# Reshaping an antibody Fv against a cupin domain

A lone tryptophan sits on a strand of our target, a cupin type-2 domain-containing protein from Bacillota. It shares the binding site with two tyrosines and with loops rich in glycine and acidic residues.

Here is the target: MKKLFTKQGNFQEVSMSVISLTPGERIPTVGMSCHDEDEYSYIFRGEIETYCNGEYSVEKAGDATLIPSGEEHWCVNNSSEPCMLVCFMVKKAEC

Here is the starting Fv: VH: QVQLVQSGAEVKKPGASVKVSCKASGYTFKSHNMHWVRQAPGQGLEWMGYINPFRGAAKYNEKFRGKATMTSDTSASTAYMELSSLRSDDTAVYYCARYIENSPAFGYWGQGTTVTVSS VL: DIVMTQSPSTLSASVGDRVTITCKASQDIYRFLAWYQQKPGKAPKLLISDATTLESGVPSRFSGSGSGTEFTLTISSLQPDDFATYFCQQHKTLPYTFGQGTKLEIK

Structure prediction before any mutation:
Amino acid sequence: MKKLFTKQGNFQEVSMSVISLTPGERIPTVGMSCHDEDEYSYIFRGEIETYCNGEYSVEKAGDATLIPSGEEHWCVNNSSEPCMLVCFMVKKAEC
Amino acid sequence: QVQLVQSGAEVKKPGASVKVSCKASGYTFKSHNMHWVRQAPGQGLEWMGYINPFRGAAKYNEKFRGKATMTSDTSASTAYMELSSLRSDDTAVYYCARYIENSPAFGYWGQGTTVTVSS
Amino acid sequence: DIVMTQSPSTLSASVGDRVTITCKASQDIYRFLAWYQQKPGKAPKLLISDATTLESGVPSRFSGSGSGTEFTLTISSLQPDDFATYFCQQHKTLPYTFGQGTKLEIK
Repeated sequence: MKKLFTKQGNFQEVSMSVISLTPGERIPTVGMSCHDEDEYSYIFRGEIETYCNGEYSVEKAGDATLIPSGEEHWCVNNSSEPCMLVCFMVKKAEC
Repeated sequence: QVQLVQSGAEVKKPGASVKVSCKASGYTFKSHNMHWVRQAPGQGLEWMGYINPFRGAAKYNEKFRGKATMTSDTSASTAYMELSSLRSDDTAVYYCARYIENSPAFGYWGQGTTVTVSS
Repeated sequence: DIVMTQSPSTLSASVGDRVTITCKASQDIYRFLAWYQQKPGKAPKLLISDATTLESGVPSRFSGSGSGTEFTLTISSLQPDDFATYFCQQHKTLPYTFGQGTKLEIK
């Protein structure tokens, strides 16, 4: 077992999705994302480039990411192969 | 259209503090970090840090940690930068700036606020 | 921190000249390089992002090239409005850093 991320607290909503990015695909298509959910991702095929919190990074199969709620970000598949990942959007309950 | 309008020029004595404001319009203020860049006389540009209005959290260039404090007021769509314990080498023009839509390049700038520190 | 080094520091040229300004990064910044123009008393103006992407409203005589550690801004036919100071800036990682500037003067 490999533990990737741990957060404590009460959670209002959790959603899980599988996302495919074809070569050249950007999320969002225009602009950048900023949302009230923590975004946990695990890349299981290919790679993506992520811009978050002033920093550029590349995530490949086997890598996990956490984009905290409220952080300005986007991602793009600048490779020649499809990228596939699982994504959890987690909204914490408000006090 | 995106606009960034800064507060006016300030003249201060050493040891004082100053708070520069940057009022934003034409976009969703909460959804974009606001950056601060300084330009001392005869020198180039230096990135100072940003405020994240969504989280209310700042990130600083280590050079300016303890000197600058960056905050925001989302209800007024305004970012602030306070400089403390002013010295003569804090004399500069201070800009607020925001990324363009698709790149972390600064496409939107305030007009600049000149802060002069003299005895 | 990533050090950005511009050359030359000052460039004298005439209207109609082709001018080239270079920028070197102390480490690989891939394509993450911006170019700015600044006139006295004014805020910097973004010309180019991501090394080669010309910003809307910027004249096509401006172009950017390069990747990795070496980058070039070219003005193909210098106009009177182009006499200004030019800065490169890496936008790959914090802290963002700028070149020291290149002052383009009329000959």

Every structure and outcome we discuss comes from a structural model, so each is a plausible prediction that no experiment has checked. Numbering runs sequentially along each chain. Antibody residues carry VH or VL, and all others belong to the target. We compare each variant with the parent sequence, the best design up to that point.

## VH S31R, VH S103I and VL K92I

We begin with VH S31R, VH S103I and VL K92I, and predicted affinity is far lower. In the parent sequence, VH S31 only grazes C34 and E72, and VH S103 grazes the tryptophan, W74. VL K92 lies against Y56, and their backbones share a hydrogen bond. The variant cannot be placed reliably on the target, so its contacts offer no explanation.

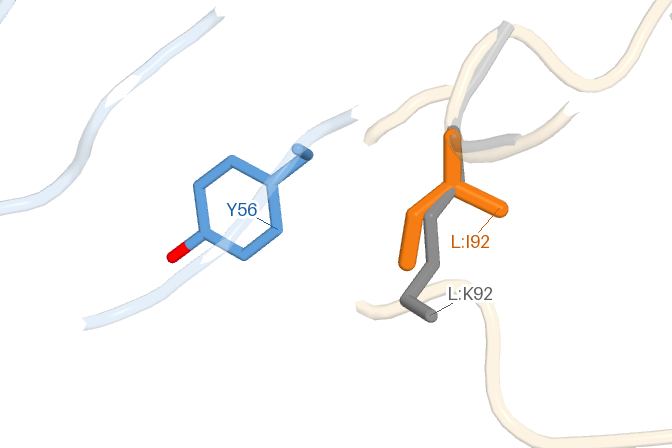
VL K92I beside target Y56, with the variant laid onto the earlier pose, the old side chain gray, the new one orange and the target blue. In every panel, a dashed line is a polar contact in that particular model; the description keeps to bonds found in a majority of the models.

## VH F54L, VH R55T and VL T93S

Combining VH F54L, VH R55T and VL T93S is strongly disfavored by the calculation. Beforehand, VH F54 covers C34, H35, D36 and G70. VH R55 bonds to the S69 backbone and forms a salt bridge with E71, while VL T93 hydrogen-bonds to E55. All three swaps alter contacting residues, and without a dependable pose we cannot divide the blame.

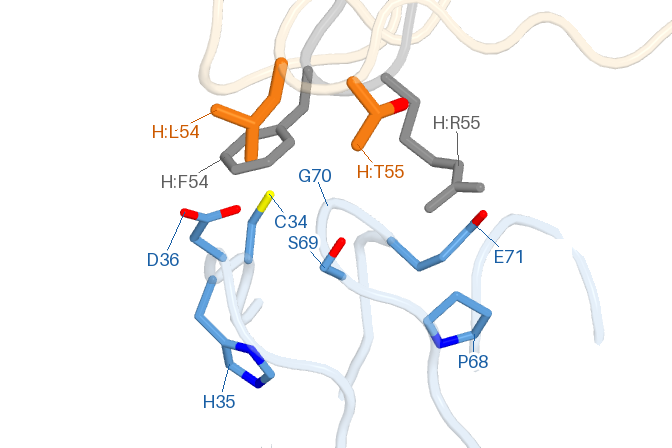
VH F54L and VH R55T near target C34 to D36 and P68 to E71.

## VH S31K, VH H32R and VL Y30L

With VH S31K, VH H32R and VL Y30L, predicted affinity is far higher, and this becomes the parent sequence. Both VH positions, in CDR-H1, start with only glancing contact. Now VH K31 rests on C34 and hydrogen-bonds to its backbone, while VH R32 lies along M32 and forms a salt bridge with E72. Long, positive side chains plausibly suit this acidic patch. VL L30 meets Y56 as the tyrosine does, and VH N102 gains a backbone hydrogen bond to R26.

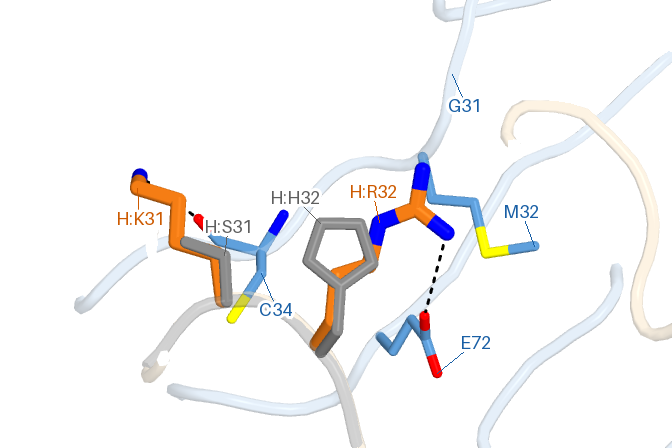
VH H32R and VH S31K with target G31, M32, C34 and E72.

## VH N33Q, VH R55T and VL T93S

The calculation strongly disfavors VH N33Q with VH R55T and VL T93S. VH N33 hydrogen-bonds to E72, whereas the longer glutamine does so through its backbone. VH T55 gives up the E71 salt bridge and only skims S69 and G70, and VL S93 loses the bond to E55. Those polar losses may outweigh a new bond from VH Y99 to Y51.

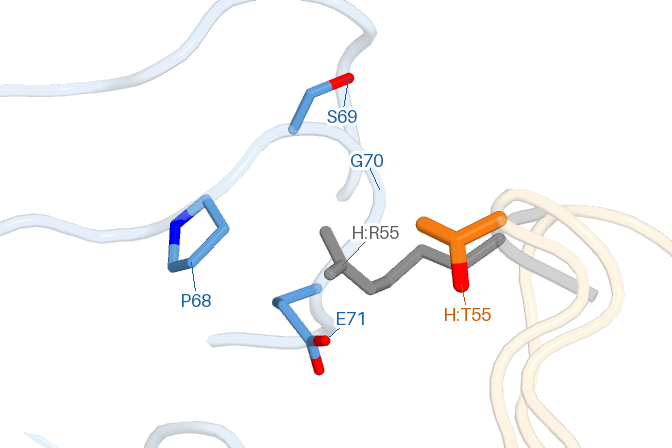
VH R55T beside target P68, S69, G70 and E71.

## VH R55T and VL H91N

Pair VH R55T with VL H91N, and predicted affinity is higher, so we carry both forward. In CDR-H2, VH T55 stays against G70 but lacks the arginine's bonds to S69 and E71. In CDR-L3, VL N91 keeps the backbone hydrogen bond to Y51, and VH Y99 now settles against that same tyrosine. The E71 salt bridge appears dispensable here, although we cannot credit either swap alone.

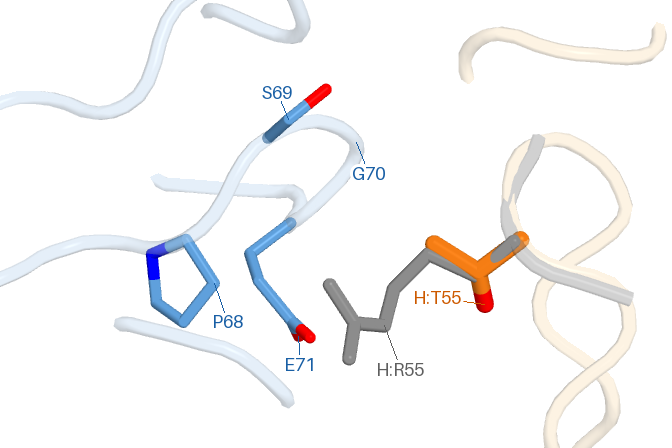
VH R55T against the target stretch from P68 to E71.

## VH F54L and VL I29V

VH F54L with VL I29V lowers predicted affinity. The phenylalanine spans C34, D36 and G70, but leucine reaches only G70. VH K31 also lets go of C34, and VH N33 loses its E72 bond. Neither residue at VL 29 makes lasting contact, so the missing ring is the likelier cause.

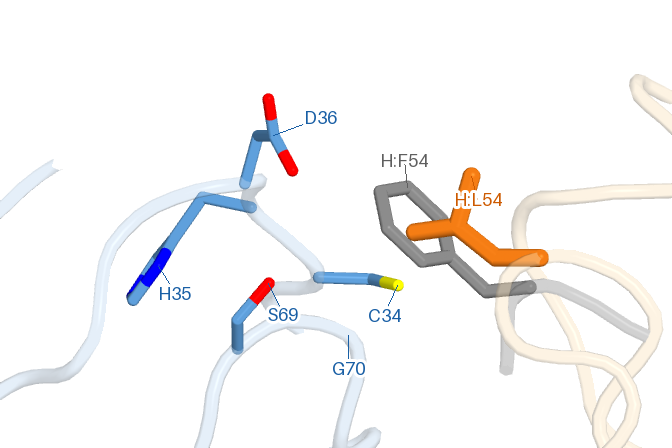
VH F54L with target C34, H35, D36, S69 and G70.

## VH F54L, VL N91Q and VL Y96W

For VH F54L, VL N91Q and VL Y96W, predicted affinity is much lower. In the parent sequence, VL N91 and VL Y96 both hydrogen-bond to Y51, and VL Y96 also touches G54 and bonds to its backbone. A bulkier tryptophan with no hydroxyl might compound the loss of the VH F54 ring, but the modelled pose is too uncertain to tell.

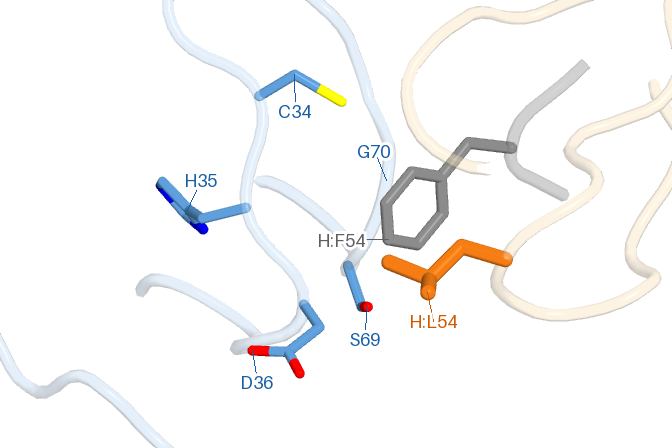
VH F54L near target C34 to D36, S69 and G70.

## VH P104V, VL F32I and VL Y96K

The variant with VH P104V, VL F32I and VL Y96K is disfavored by the calculation. VH V104 keeps the proline's contact with Y51 but loses W74. VL I32 keeps Y56 but loses Y51, and VL K96 retains only the G54 backbone bond. New hydrogen bonds elsewhere, to N53 and E55, apparently cannot make up for thinner coverage of the target's aromatic patch.

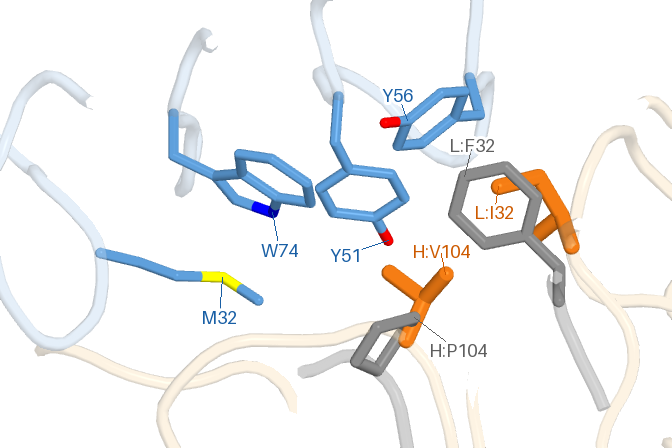
VH P104V and VL F32I among target M32, Y51, Y56 and W74.

## VH F54R and VL R31Q

Introduce VH F54R and VL R31Q, and predicted affinity is lower. VH R54 gains a salt bridge with D36 but leaves C34, while VL Q31 loses the arginine's salt bridge with E49. Hydrogen bonds to the C34 and G70 backbones also disappear. A new charge pair, it seems, need not repay what is lost alongside it.

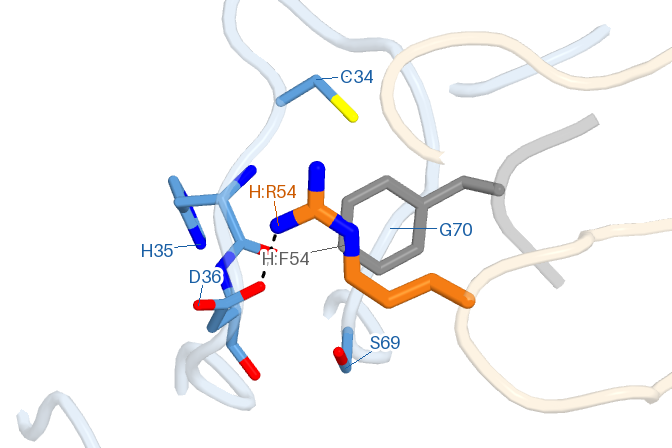
VH F54R facing target C34, H35, D36, S69 and G70.

## VH K31S and VH R32H

VH K31S and VH R32H restore two starting residues, and the calculation disfavors them heavily. Serine loses the lysine's hold on C34. Histidine hydrogen-bonds to E72, but the salt bridge and the packing against M32 are gone. Since VL L30 stays in place, this shows that the CDR-H1 pair matters in its own right, though it does not separate the two members.

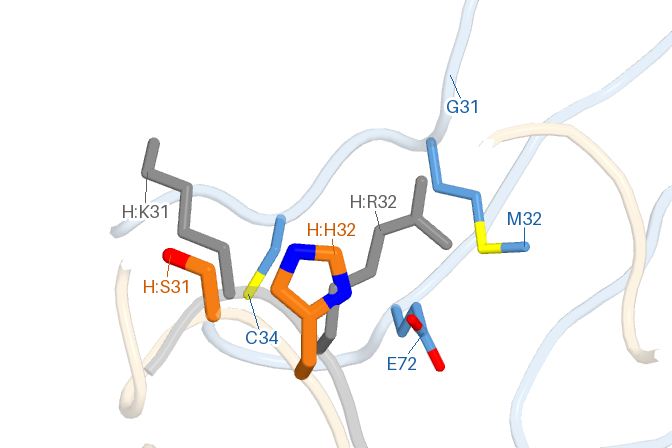
VH R32H and VH K31S beside target G31, M32, C34 and E72.

## VL R31E and VL F32M

Next come VL R31E and VL F32M, in CDR-L1, with lower predicted affinity. Methionine keeps the phenylalanine's contacts with Y51 and Y56 and even reaches W74. Glutamate, however, loses the salt bridge with E49, which may now repel it. Across the interface, VH K31 comes away from C34 and VH R32 from M32.

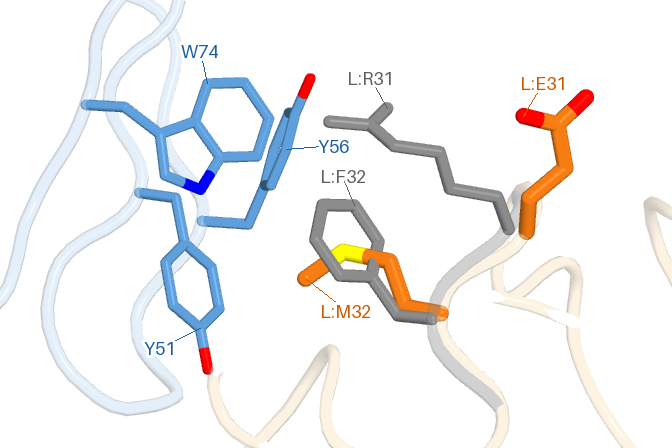
VL F32M and VL R31E with target Y51, Y56 and W74, the old binder laid onto the new pose.

## VH R32M, VH Y50S and VL F32V

Together, VH R32M, VH Y50S and VL F32V give far lower predicted affinity. VH M32 still touches target M32 but has no charge to offer E72. VH S50 loses the tyrosine's packing and hydrogen bond at N53, and VL V32 keeps Y56 but falls short of Y51. VH K59 picks up N53, apparently too little compensation.

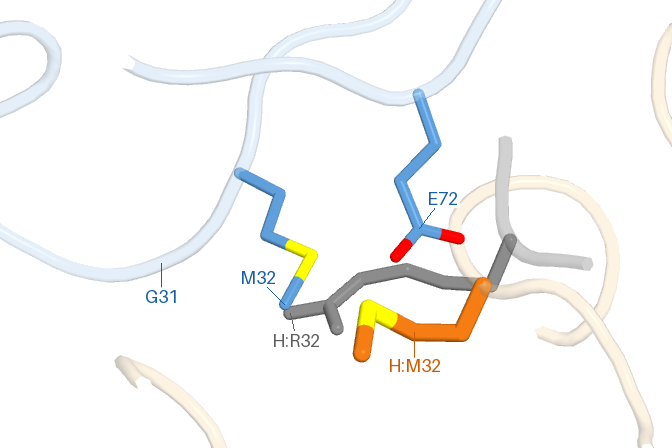
VH R32M near target G31, M32 and E72.

## VH N52T and VL R31Y

The calculation disfavors VH N52T with VL R31Y. Threonine touches G70 but trades the asparagine's bond to that backbone for one to E71. VL Y31 merely brushes W74, and the E49 salt bridge is gone. That loss may contribute, as may CDR-H1 losing hydrogen bonds to C34 and E72.

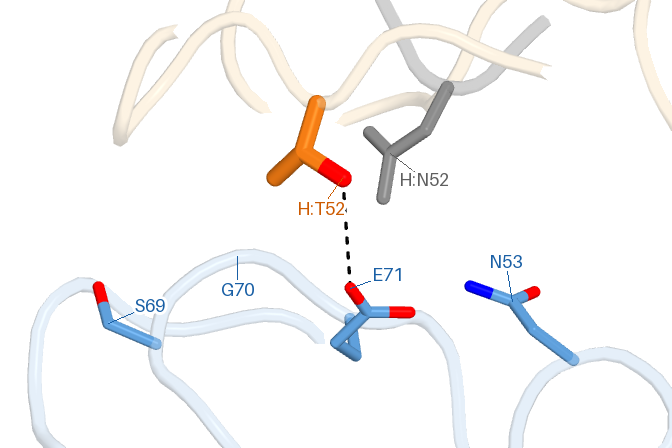
VH N52T with target N53, S69, G70 and E71.

## VH N33L, VH E101D and VL R31L

With VH N33L, VH E101D and VL R31L, predicted affinity falls steeply. Leucine side chains can reproduce neither the VH N33 hydrogen bond to E72 nor the VL R31 salt bridge with E49. VH E101 has only faint contact with R26, G31 and M32 to begin with. No trustworthy pose emerges, so blaming the leucines remains a guess.

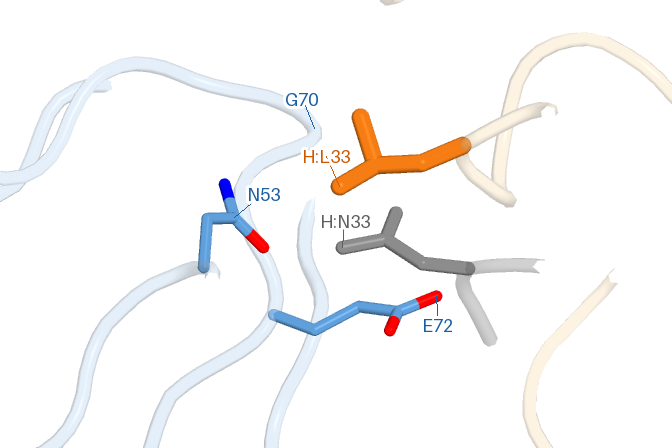
VH N33L beside target N53, G70 and E72.

## VH K31S and VH Y99S

The pairing of VH K31S and VH Y99S is strongly disfavored by the calculation. VH Y99, in CDR-H3, lies against Y51 and E72, whereas serine hardly reaches M32 and E72. VH S31 again gives up the grip on C34. Both serines are probably too short for these positions.

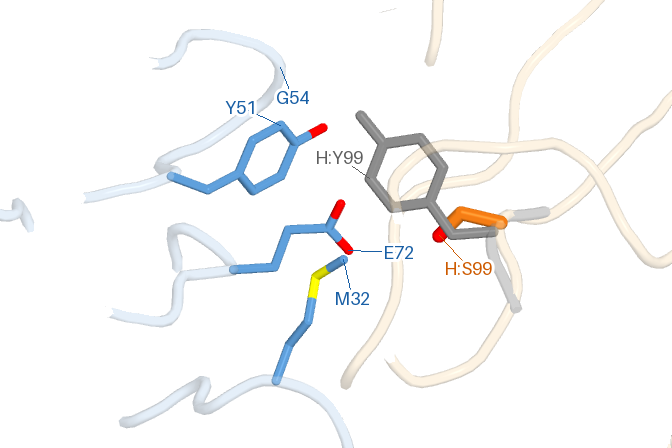
VH Y99S among target M32, Y51, G54 and E72.

## VH R32W and VH N102D

VH R32W plus VH N102D leaves predicted affinity far lower. Tryptophan removes the charge that pairs with E72. VH N102 leans on R26 and hydrogen-bonds to the G31 backbone, and aspartate lacks its side-chain donor. Either change could matter, but the model finds no convincing placement to check.

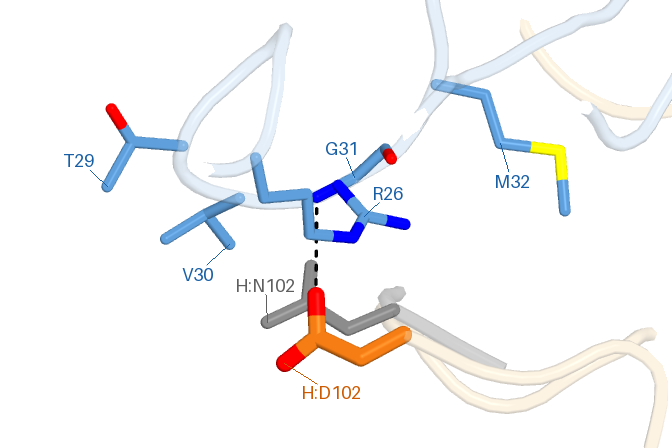
VH N102D with target R26 and T29 to M32.

## The resulting design and what this target wants

The best design overall comes from the fifth variant and carries VH S31K, VH H32R, VH R55T, VL Y30L and VL H91N. Its predicted affinity is far higher than that of the starting Fv, and its interface is modelled with moderate confidence.

Here is its sequence: VH: QVQLVQSGAEVKKPGASVKVSCKASGYTFKKRNMHWVRQAPGQGLEWMGYINPFTGAAKYNEKFRGKATMTSDTSASTAYMELSSLRSDDTAVYYCARYIENSPAFGYWGQGTTVTVSS VL: DIVMTQSPSTLSASVGDRVTITCKASQDILRFLAWYQQKPGKAPKLLISDATTLESGVPSRFSGSGSGTEFTLTISSLQPDDFATYFCQQNKTLPYTFGQGTKLEIK

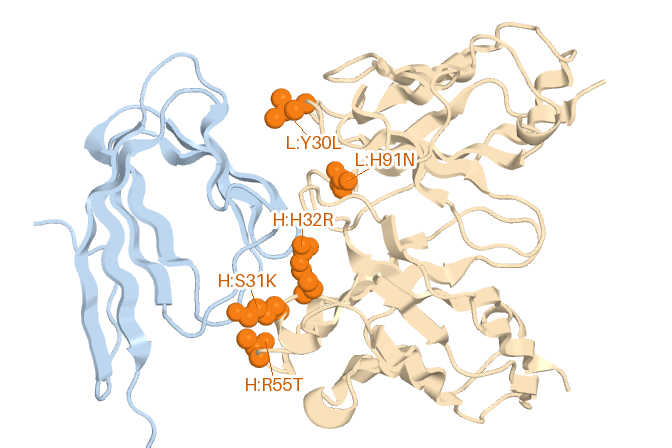
The whole final complex, with the target pale blue, the binder pale orange and side chains that differ from the start as orange spheres.

So what do the predictions favor? The clearest preference is for long, positive side chains at VH 31 and VH 32, reaching C34, M32 and E72. Nearby, they favor asparagines at VH 33, VH 52 and VH 102 for hydrogen bonds, and a phenylalanine at VH 54 spanning two target loops. A small threonine can serve at VH 55, at least alongside VL N91.

Around Y51, Y56 and W74, the favored partners are rings: VH Y99, VH P104, VL F32 and VL Y96. VH Y50 holds N53, VL K92 pairs with the Y56 backbone, and VL R31 supplies a positive charge for E49.

The predictions argue against shrinking those rings, removing the charges that face E72 and E49, or counting on a new salt bridge to replace existing contacts. Because every variant combines swaps, each preference at a single position remains an inference.